Scientist: How can a nanobody grip a site made mostly of loops, where oily and aromatic side chains lie among acids and exposed backbone? The target is a gamma-glutamylcyclotransferase AIG2-like domain-containing protein from Pseudomonadota.

Target: MPAIQPDLLPDLIFVYGTLRRGSAHANAARLARESDWLGLATLSGMLYRVSWHPALVLEGSDPVTGDLLRLHDPAASLPWLDAFESCSPDDPPPHDYRREIAMVMTAAGPATALVYVWNLSVDGLERIATGDWLGAAG

Starting nanobody: QVKLEESGGGLVQAGGSLRLSCAASGSISGFKHIGWFRQAPGKEREFVADIVLRDGSTYYADSVKGRFTIYRDNYKNTVYLQMNSLKPEDTAVYYCNAFDRLRSTKYWGQGTQVTVSS

In silico complex, binder last:
């Protein structure tokens, strides 16, 4: 797994669920205003349905589809993103998600990006075999 | 220990209305949201509606938006699904579902049949 440069804070984020371009959620619109869309990307993992929102785990080799975004100001955006993902310092543990750094594949080659991965069990959750939340029927 | 019991299903003519109830018993302190899925004969189970317990936010599948309303009774551990303008395509077994974030598991009710005749 390639490491990020230790003296740089990542400004790239990969979103695969309710924050994606095309989602009706108000926070997808907020994120769109605070970032540049760099295109579609894929992440190797497994996608599950919780209910109105998905769960991503980094285990497995399904191609999970998402948007790659560059945050205009990570220090301004990450606190509310963490709160939305129930993983801010004020949220009681265990957190629903955790923020990780992962490799994604883009049209321009591999990139590293922040991603919110599911921090709870996936037992009993329905797998989304297509890896694409916006196109998912199951 | 946790139990979800649905009621309110039945036979109704197209254009009619039904209200489903889901009563939760046992410890619900870990529940993040309670909602409804449905499964028509020969089809996969699909999401219908959900309510987030912390802030009351609601979410709906596109196929039911504007026709179905989910809400909870603050005096009881009960969630309701008001289904208006029912269509034959709404015919399915409706399952109450709750996600317990502390136990990382879903609880399911036994299901209640809704049949919409044309």
């Amino acid at each position: 797994m390639p490491a990020i440069q230790p003296d740089l804070l990542p400004d790239l984020i990969f979103v695969y669920g309710t924050l994606r371009r095309g989602s009706a959620h108000a926070n997808a619109a907020r994120l769109a205003r605070e970032s540049d869309w760099l295109g579609l990307a894929t992440l190797s993992g497994m996608l599950y349905r919780v209910s109105w929102h998905p769960a991503l785990v980094l285990e497995g080799s399904d191609p999970v589809t998402g948007d790659l975004l560059r945050l205009h100001d990570p220090a301004a955006s990450l606190p509310w993103l963490d709160a939305f993902e129930s993983c801010s310092p004020d949220d009681p543990p265990p957190h629903d998600y955790r923020r990780e750094i992962a490799m994604v594949m883009t049209a321009a080659g591999p990139a590293t990006a922040l991603v919110y991965v599911w921090n709870l069990s996936v037992d009993g959750l329905e797998r989304i075999a297509t890896g694409d939340w916006l196109g998912a029927a199951g | 220990q946790v139990k979800l019991e649905e009621s309110g299903g039945g036979l109704v003519q197209a254009g009619g209305s039904l209200r489903l109830s889901c009563a939760a018993s046992g410890s619900i302190s870990g529940f993040k949201h309670i909602g409804w899925f449905r499964q028509a004969p020969g089809k996969e189970r699909e999401f219908v509606a959900d309510i987030v317990l912390r802030d009351g936010s609601t979410y709906y599948a596109d196929s039911v938006k504007g026709r179905f309303t989910i809400y909870r009774d603050n005096y009881k551990n009960t969630v309701y699904l008001q289904m208006n303008s029912l269509k034959p395509e709404d015919t399915a077994v409706y399952y109450c579902n709750a996600f317990d974030r502390l136990r990382s598991t879903k609880y399911w009710g036994q299901g209640t049949q809704v049949t919409v005749s044309s």

Colleague: It has to cover the oily patches while giving buried polar groups a partner. All structures and binding effects here are computed from a model of the interface, not measured. Numbering runs sequentially along each chain, without an antibody scheme.

At the start, the binder's Phe47, Asp50, Val52 and Tyr59 surround the target's Trp52. CDR1 reaches the target's His53 and Asp96, while CDR3 lies along its Val50, Trp118, Leu120 and Leu125. Each trial alters the working design, the best one so far.

Scientist: What happens with binder Tyr59 to Glu, Arg101 to Lys and Lys106 to Phe?

Colleague: Predicted affinity falls sharply. Tyr59 in CDR2 rests on the target's Trp52. In CDR3, Arg101 pairs with the target's Asp96 and bonds to its Pro94 backbone, while Lys106 bonds to its Val50 backbone. The variant has no reliable placement, so the cost cannot be traced to one contact.

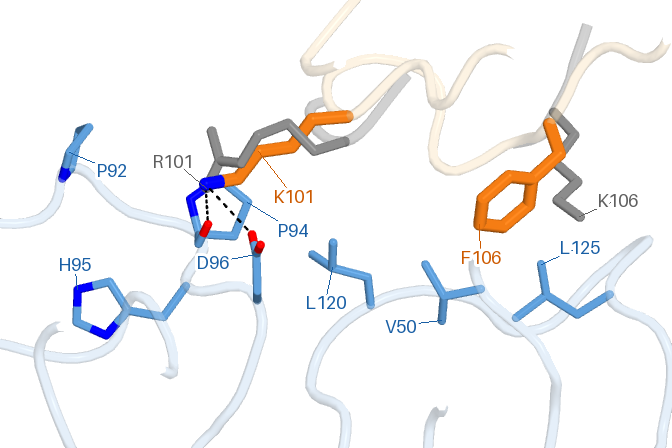
Arg101 to Lys and Lys106 to Phe near target Val50, Pro94 and Asp96, with old side chains gray, new ones orange and target residues blue. Only one of the repeated predictions is pictured each time, with dashes for its possible hydrogen bonds; only those that persist from model to model count as bonds in the text.

Scientist: And Lys32 to Tyr with Lys106 to Ile?

Colleague: That is predicted to bind far worse. Tyrosine cannot reproduce the salt bridge from Lys32, in CDR1, to the target's Asp96, and isoleucine has no side-chain donor for its Val50 backbone. Either loss could matter, though the new contacts are unresolved.

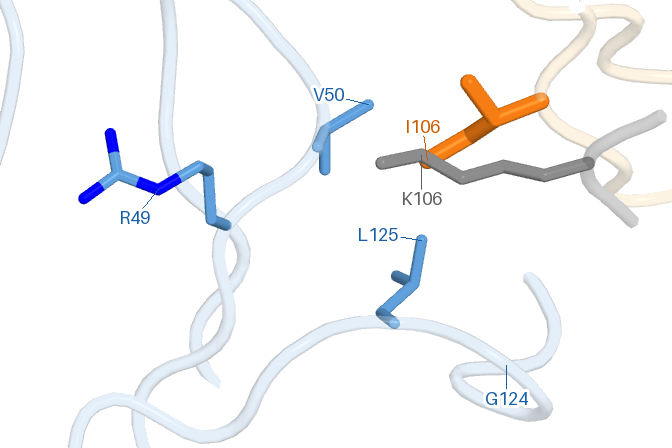
Lys106 to Ile beside target Val50 and Leu125.

Scientist: What about Tyr59 to Phe and Leu102 to Ile?

Colleague: The modelled interaction gets much weaker, with no trustworthy binding arrangement. Phenylalanine keeps the ring that lay on the target's Trp52, and Leu102 in CDR3 only grazes its Pro94. Those contacts don't explain so large a drop.

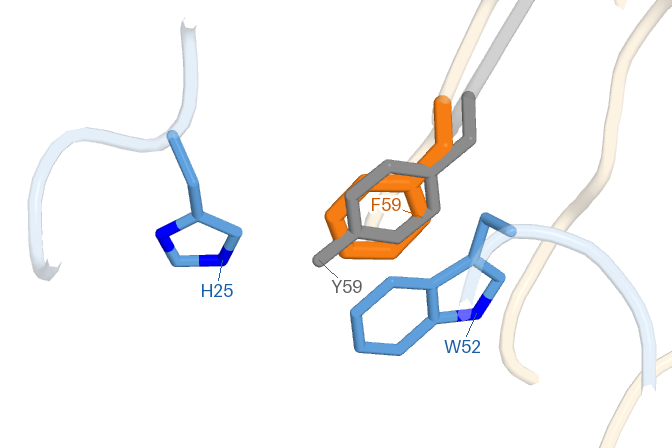
Tyr59 to Phe beside target His25 and Trp52.

Scientist: Suppose Tyr59 to Phe comes with Lys32 to Arg and Ser104 to Gly?

Colleague: The combination is predicted to be strongly deleterious. Arginine keeps the charge facing the target's Asp96, but glycine removes a CDR3 side chain that touches its Ser121, and may loosen the loop. The complex is too uncertain to separate that from the missing tyrosine hydroxyl.

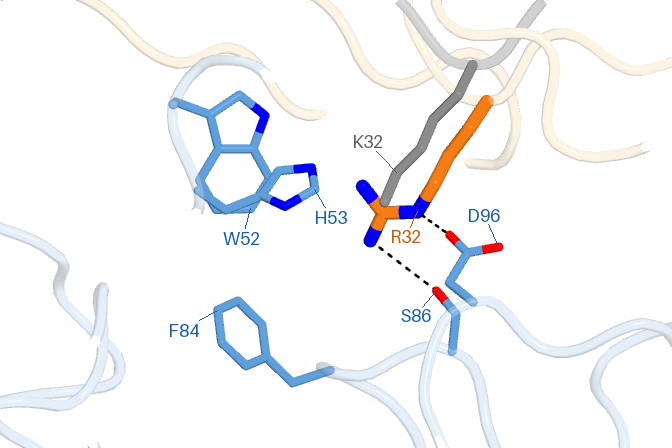
Lys32 to Arg near target His53, Ser86 and Asp96.

Scientist: How does Val52 to Arg fare alongside Tyr59 to Phe?

Colleague: It is expected to be a much weaker binder. Both CDR2 positions touch the target's Trp52, and a long, charged arginine may fit poorly where compact valine sat. No dependable structure confirms that, and Phe59 recurs in these losses.

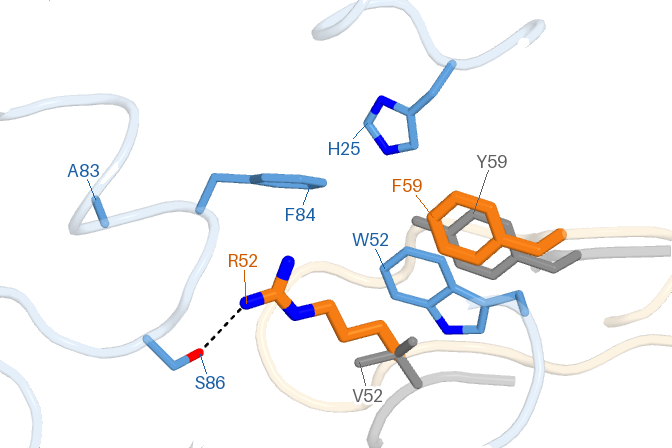
Tyr59 to Phe and Val52 to Arg around target His25 and Trp52.

Scientist: Take Phe31 to Leu, Ser57 to Thr and Lys106 to Leu.

Colleague: Predicted affinity falls steeply, and the binding geometry becomes uncertain. Phe31 in CDR1 and Ser57 in CDR2 make no lasting target contact, though they could shape their loops. Leucine might still cover the target's Leu125, but cannot replace lysine's hydrogen bond to its Val50.

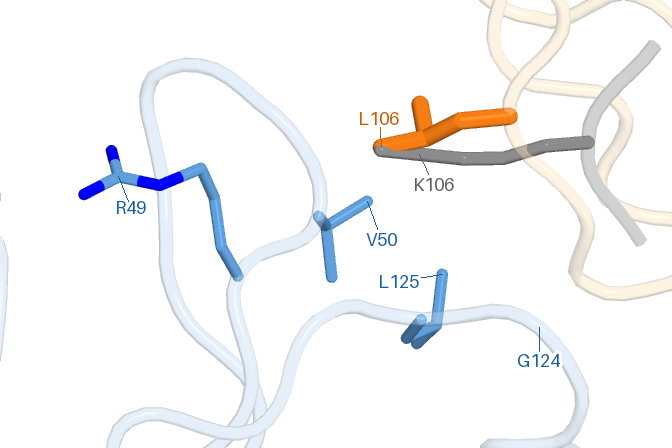
Lys106 to Leu beside target Val50 and Leu125.

Scientist: What of Tyr59 to Arg, Phe99 to Gly and Lys106 to Arg?

Colleague: This variant is predicted to bind much worse and finds no clear position. Phe99 in CDR3 covers the target's Val50, Trp118 and Leu120, which glycine would probably leave bare. Position 106 stays positive, but position 59 also loses its ring, so the cause is ambiguous.

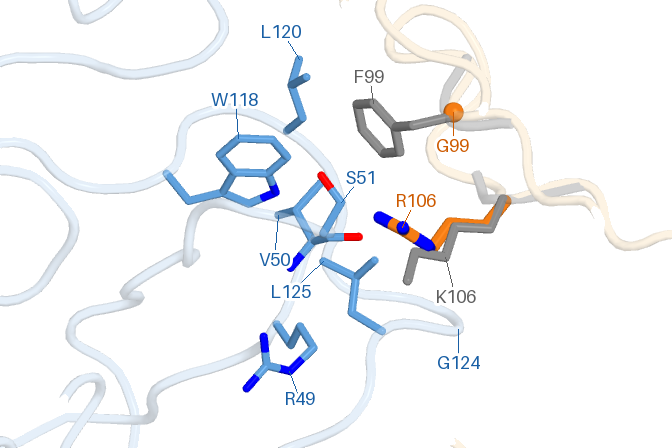
Lys106 to Arg and Phe99 to Gly, laid onto the earlier design's pose, near target Val50, Trp118 and Leu125.

Scientist: And Lys32 to Arg with Ser104 to Asn?

Colleague: The modelled interaction gets much stronger. Arg32 keeps the salt bridge to the target's Asp96 and now lies against that residue too, while the binder's Arg101 gives up its own bridge to it. Asn104 retains serine's hydrogen bond to the target's Ser121 backbone and extends to its Leu120.

Both substitutions seem to add contact while preserving a polar link. Neither is isolated, and Arg32 also appeared in a variant that fared badly. The pair enters the working design, where the binder's Tyr59 now also hydrogen-bonds to the target's His25.

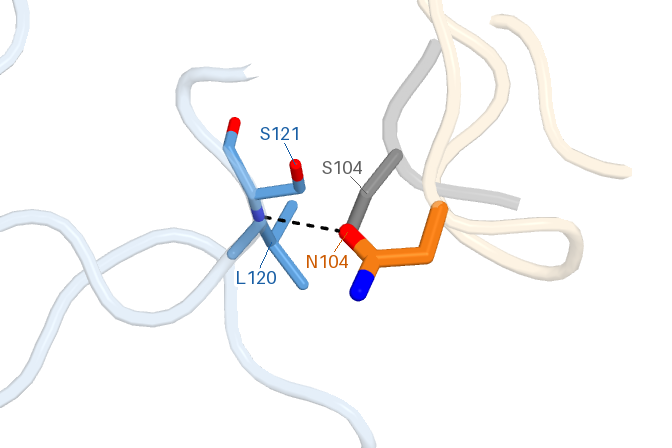
Ser104 to Asn beside target Leu120 and Ser121.

Scientist: From there, what do Asn104 to Gln and Lys106 to His do?

Colleague: They are predicted to be highly deleterious. Glutamine's extra carbon may carry the amide past the target's Ser121 backbone, while histidine may be too short to reach its Val50. Both ideas are inferences, since the new arrangement is unresolved.

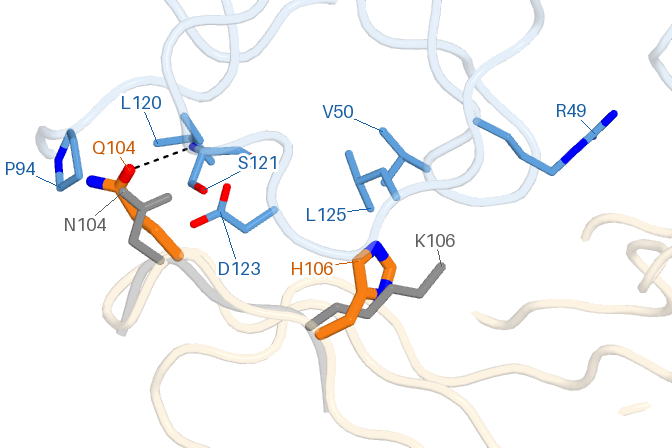
Asn104 to Gln and Lys106 to His near target Val50, Ser121 and Leu125.

Scientist: How about Tyr59 to Phe, Phe99 to Trp and Leu102 to Arg?

Colleague: Predicted affinity falls a long way, leaving no convincing complex. Phenylalanine cannot make Tyr59's hydrogen bond to the target's His25, which suggests a reason for Phe59's repeated poor showing, although the starting model lacks that bond. Tryptophan may also crowd the target's Trp118 and Leu120, and arginine adds charge near its Pro94.

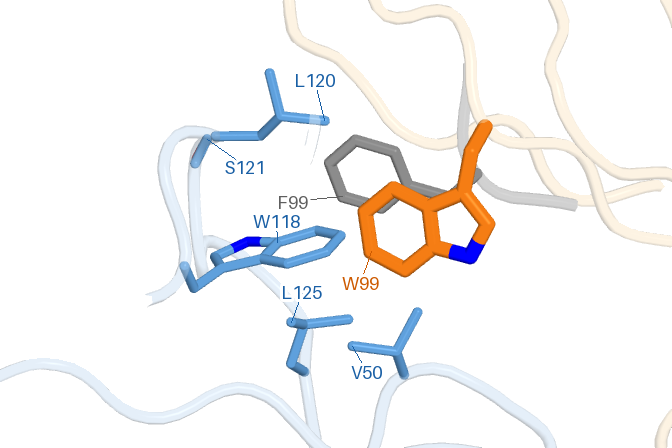
Phe99 to Trp among target Val50, Trp118, Leu120 and Leu125.

Scientist: Consider His33 to Asn, Asp50 to Val and Asn104 to Ile.

Colleague: That is expected to be a far weaker binder. The three original side chains hydrogen-bond to the target's His53, Ser51 and Ser121, respectively. Asparagine might stand in for histidine, but valine and isoleucine could leave polar partners unsatisfied. The model cannot settle where this variant sits.

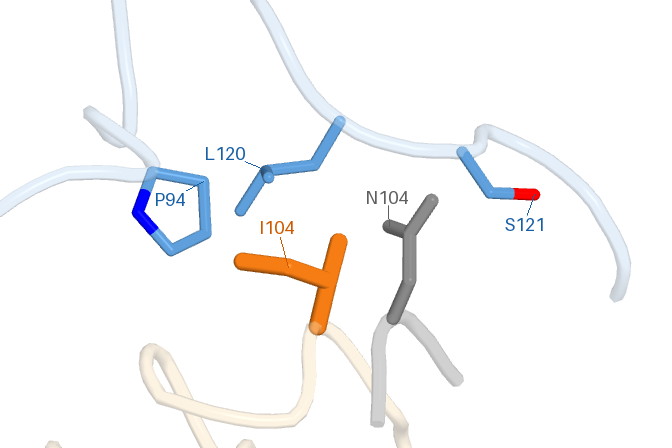
Asn104 to Ile, laid onto the earlier design's pose, near target Leu120 and Ser121.

Scientist: What follows from Arg32 to Met, Asp50 to Glu and Phe99 to Ile?

Colleague: The modelled interaction gets far weaker. Methionine has no charge for the target's Asp96, glutamate may overreach its Ser51, and isoleucine, branching next to the backbone, may sit awkwardly against its Trp118 and Leu120. Without a credible structure, these remain possibilities.

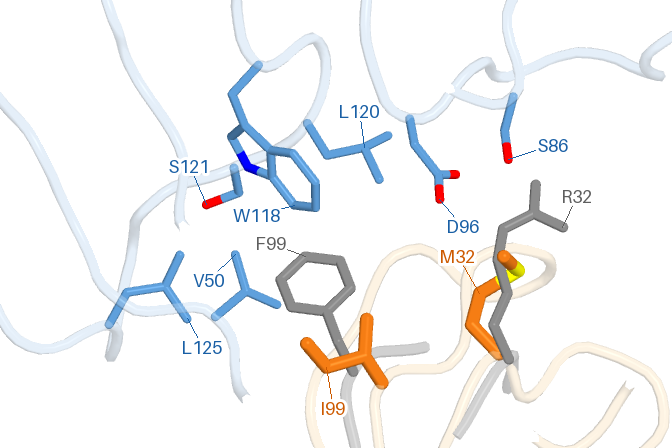
Phe99 to Ile and Arg32 to Met, laid onto the earlier design's pose, near target Asp96, Trp118 and Leu120.

Scientist: And His33 to Val, Arg101 to Trp and Asn104 to Trp?

Colleague: This one is predicted to bind considerably worse, with its placement in doubt. Valine cannot hydrogen-bond to the target's His53. The two bulky rings replace side chains bonded to its Pro94 and Ser121 backbone, and may not fit there.

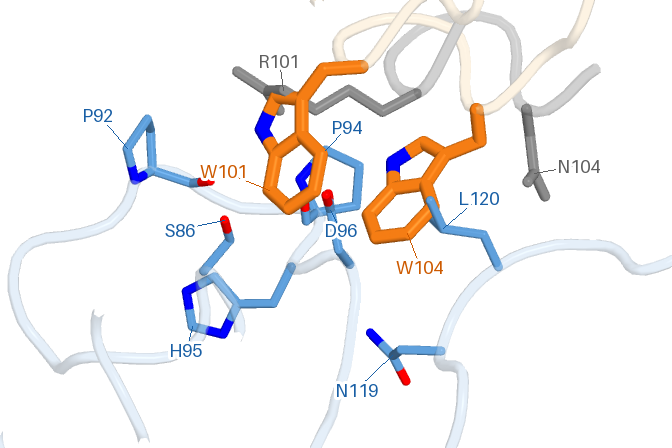
Asn104 to Trp and Arg101 to Trp, laid onto the earlier design's pose, near target Pro94, Asp96 and Leu120.

Scientist: What happens with Arg54 to Lys, Phe99 to Leu and Lys106 to Tyr?

Colleague: Predicted affinity rises. In CDR2, Lys54 forms a salt bridge with the target's Asp91, a link that Arg54 made at the start but had since lost. Leu99 still covers the target's Trp118 and Leu120, letting go of Val50 and Leu125. Tyr106 gives up lysine's bond to Val50, keeps contact with Leu125, and hydrogen-bonds to Trp118 and the Ser121 backbone.

A ring with a hydroxyl plausibly suits this mixed surface, and the smaller Leu99 may make room for it, though no substitution earns the credit alone. All three join the working design.

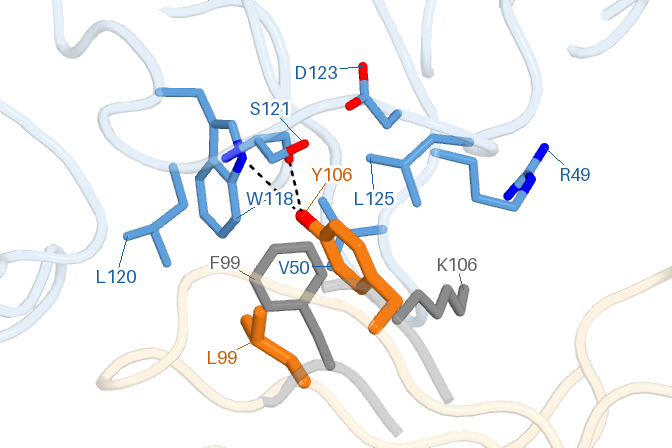
Lys106 to Tyr and Phe99 to Leu near target Trp118, Leu120, Ser121 and Leu125.

Scientist: What about Val52 to Leu, Tyr59 to Lys and Arg101 to Ile?

Colleague: Together they are predicted to be severely deleterious, and no reliable complex emerges. The first two alter the fit around the target's Trp52, removing the tyrosine that also bonds to its His25. Isoleucine cannot replace Arg101's hydrogen bond, which now goes to the target's Pro93 backbone.

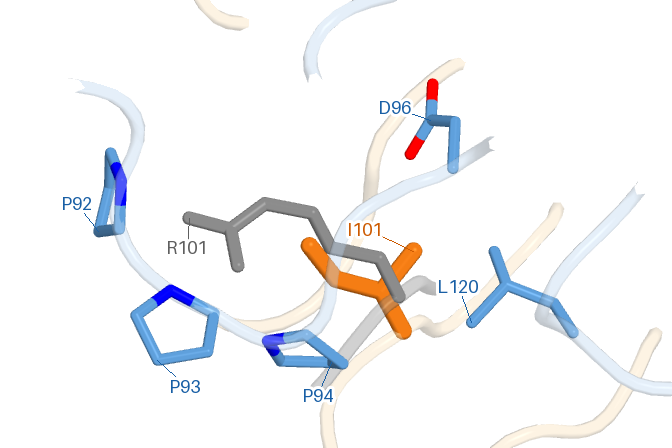
Arg101 to Ile near target Pro93, Pro94 and Asp96.

Scientist: Which design comes out best overall?

Colleague: The one carrying Arg32, Lys54, Leu99, Asn104 and Tyr106. It is predicted to bind far better than the start, with a confidently modelled interface.

Final nanobody: QVKLEESGGGLVQAGGSLRLSCAASGSISGFRHIGWFRQAPGKEREFVADIVLKDGSTYYADSVKGRFTIYRDNYKNTVYLQMNSLKPEDTAVYYCNALDRLRNTYYWGQGTQVTVSS

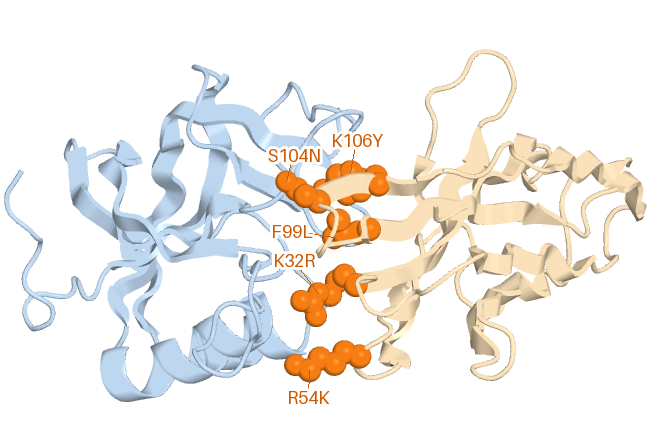
The whole final complex, with the target pale blue, the binder pale orange and side chains that differ from the start as orange spheres.

Scientist: So what does this target want from a binder?

Colleague: The predictions favor enclosing the target's Trp52 with binder Phe47, Asp50, Val52 and Tyr59, with hydrogen bonds from Asp50 to its Ser51, His33 to its His53 and Tyr59 to its His25. They favor positive side chains at binder positions 32 and 54, facing the target's Asp96 and Asp91, and Arg101 reaching the backbone of its proline-rich loop.

Along the target's stretch from Trp118 to Leu125, they favor leucine or phenylalanine at binder position 99, a short amide at 104 and tyrosine at 106. They argue against replacing Tyr59, putting glycine or tryptophan at 99, or trading hydrogen-bonding side chains for purely oily ones. Because substitutions always came in groups, these are preferences of combinations, and no single position is tested alone.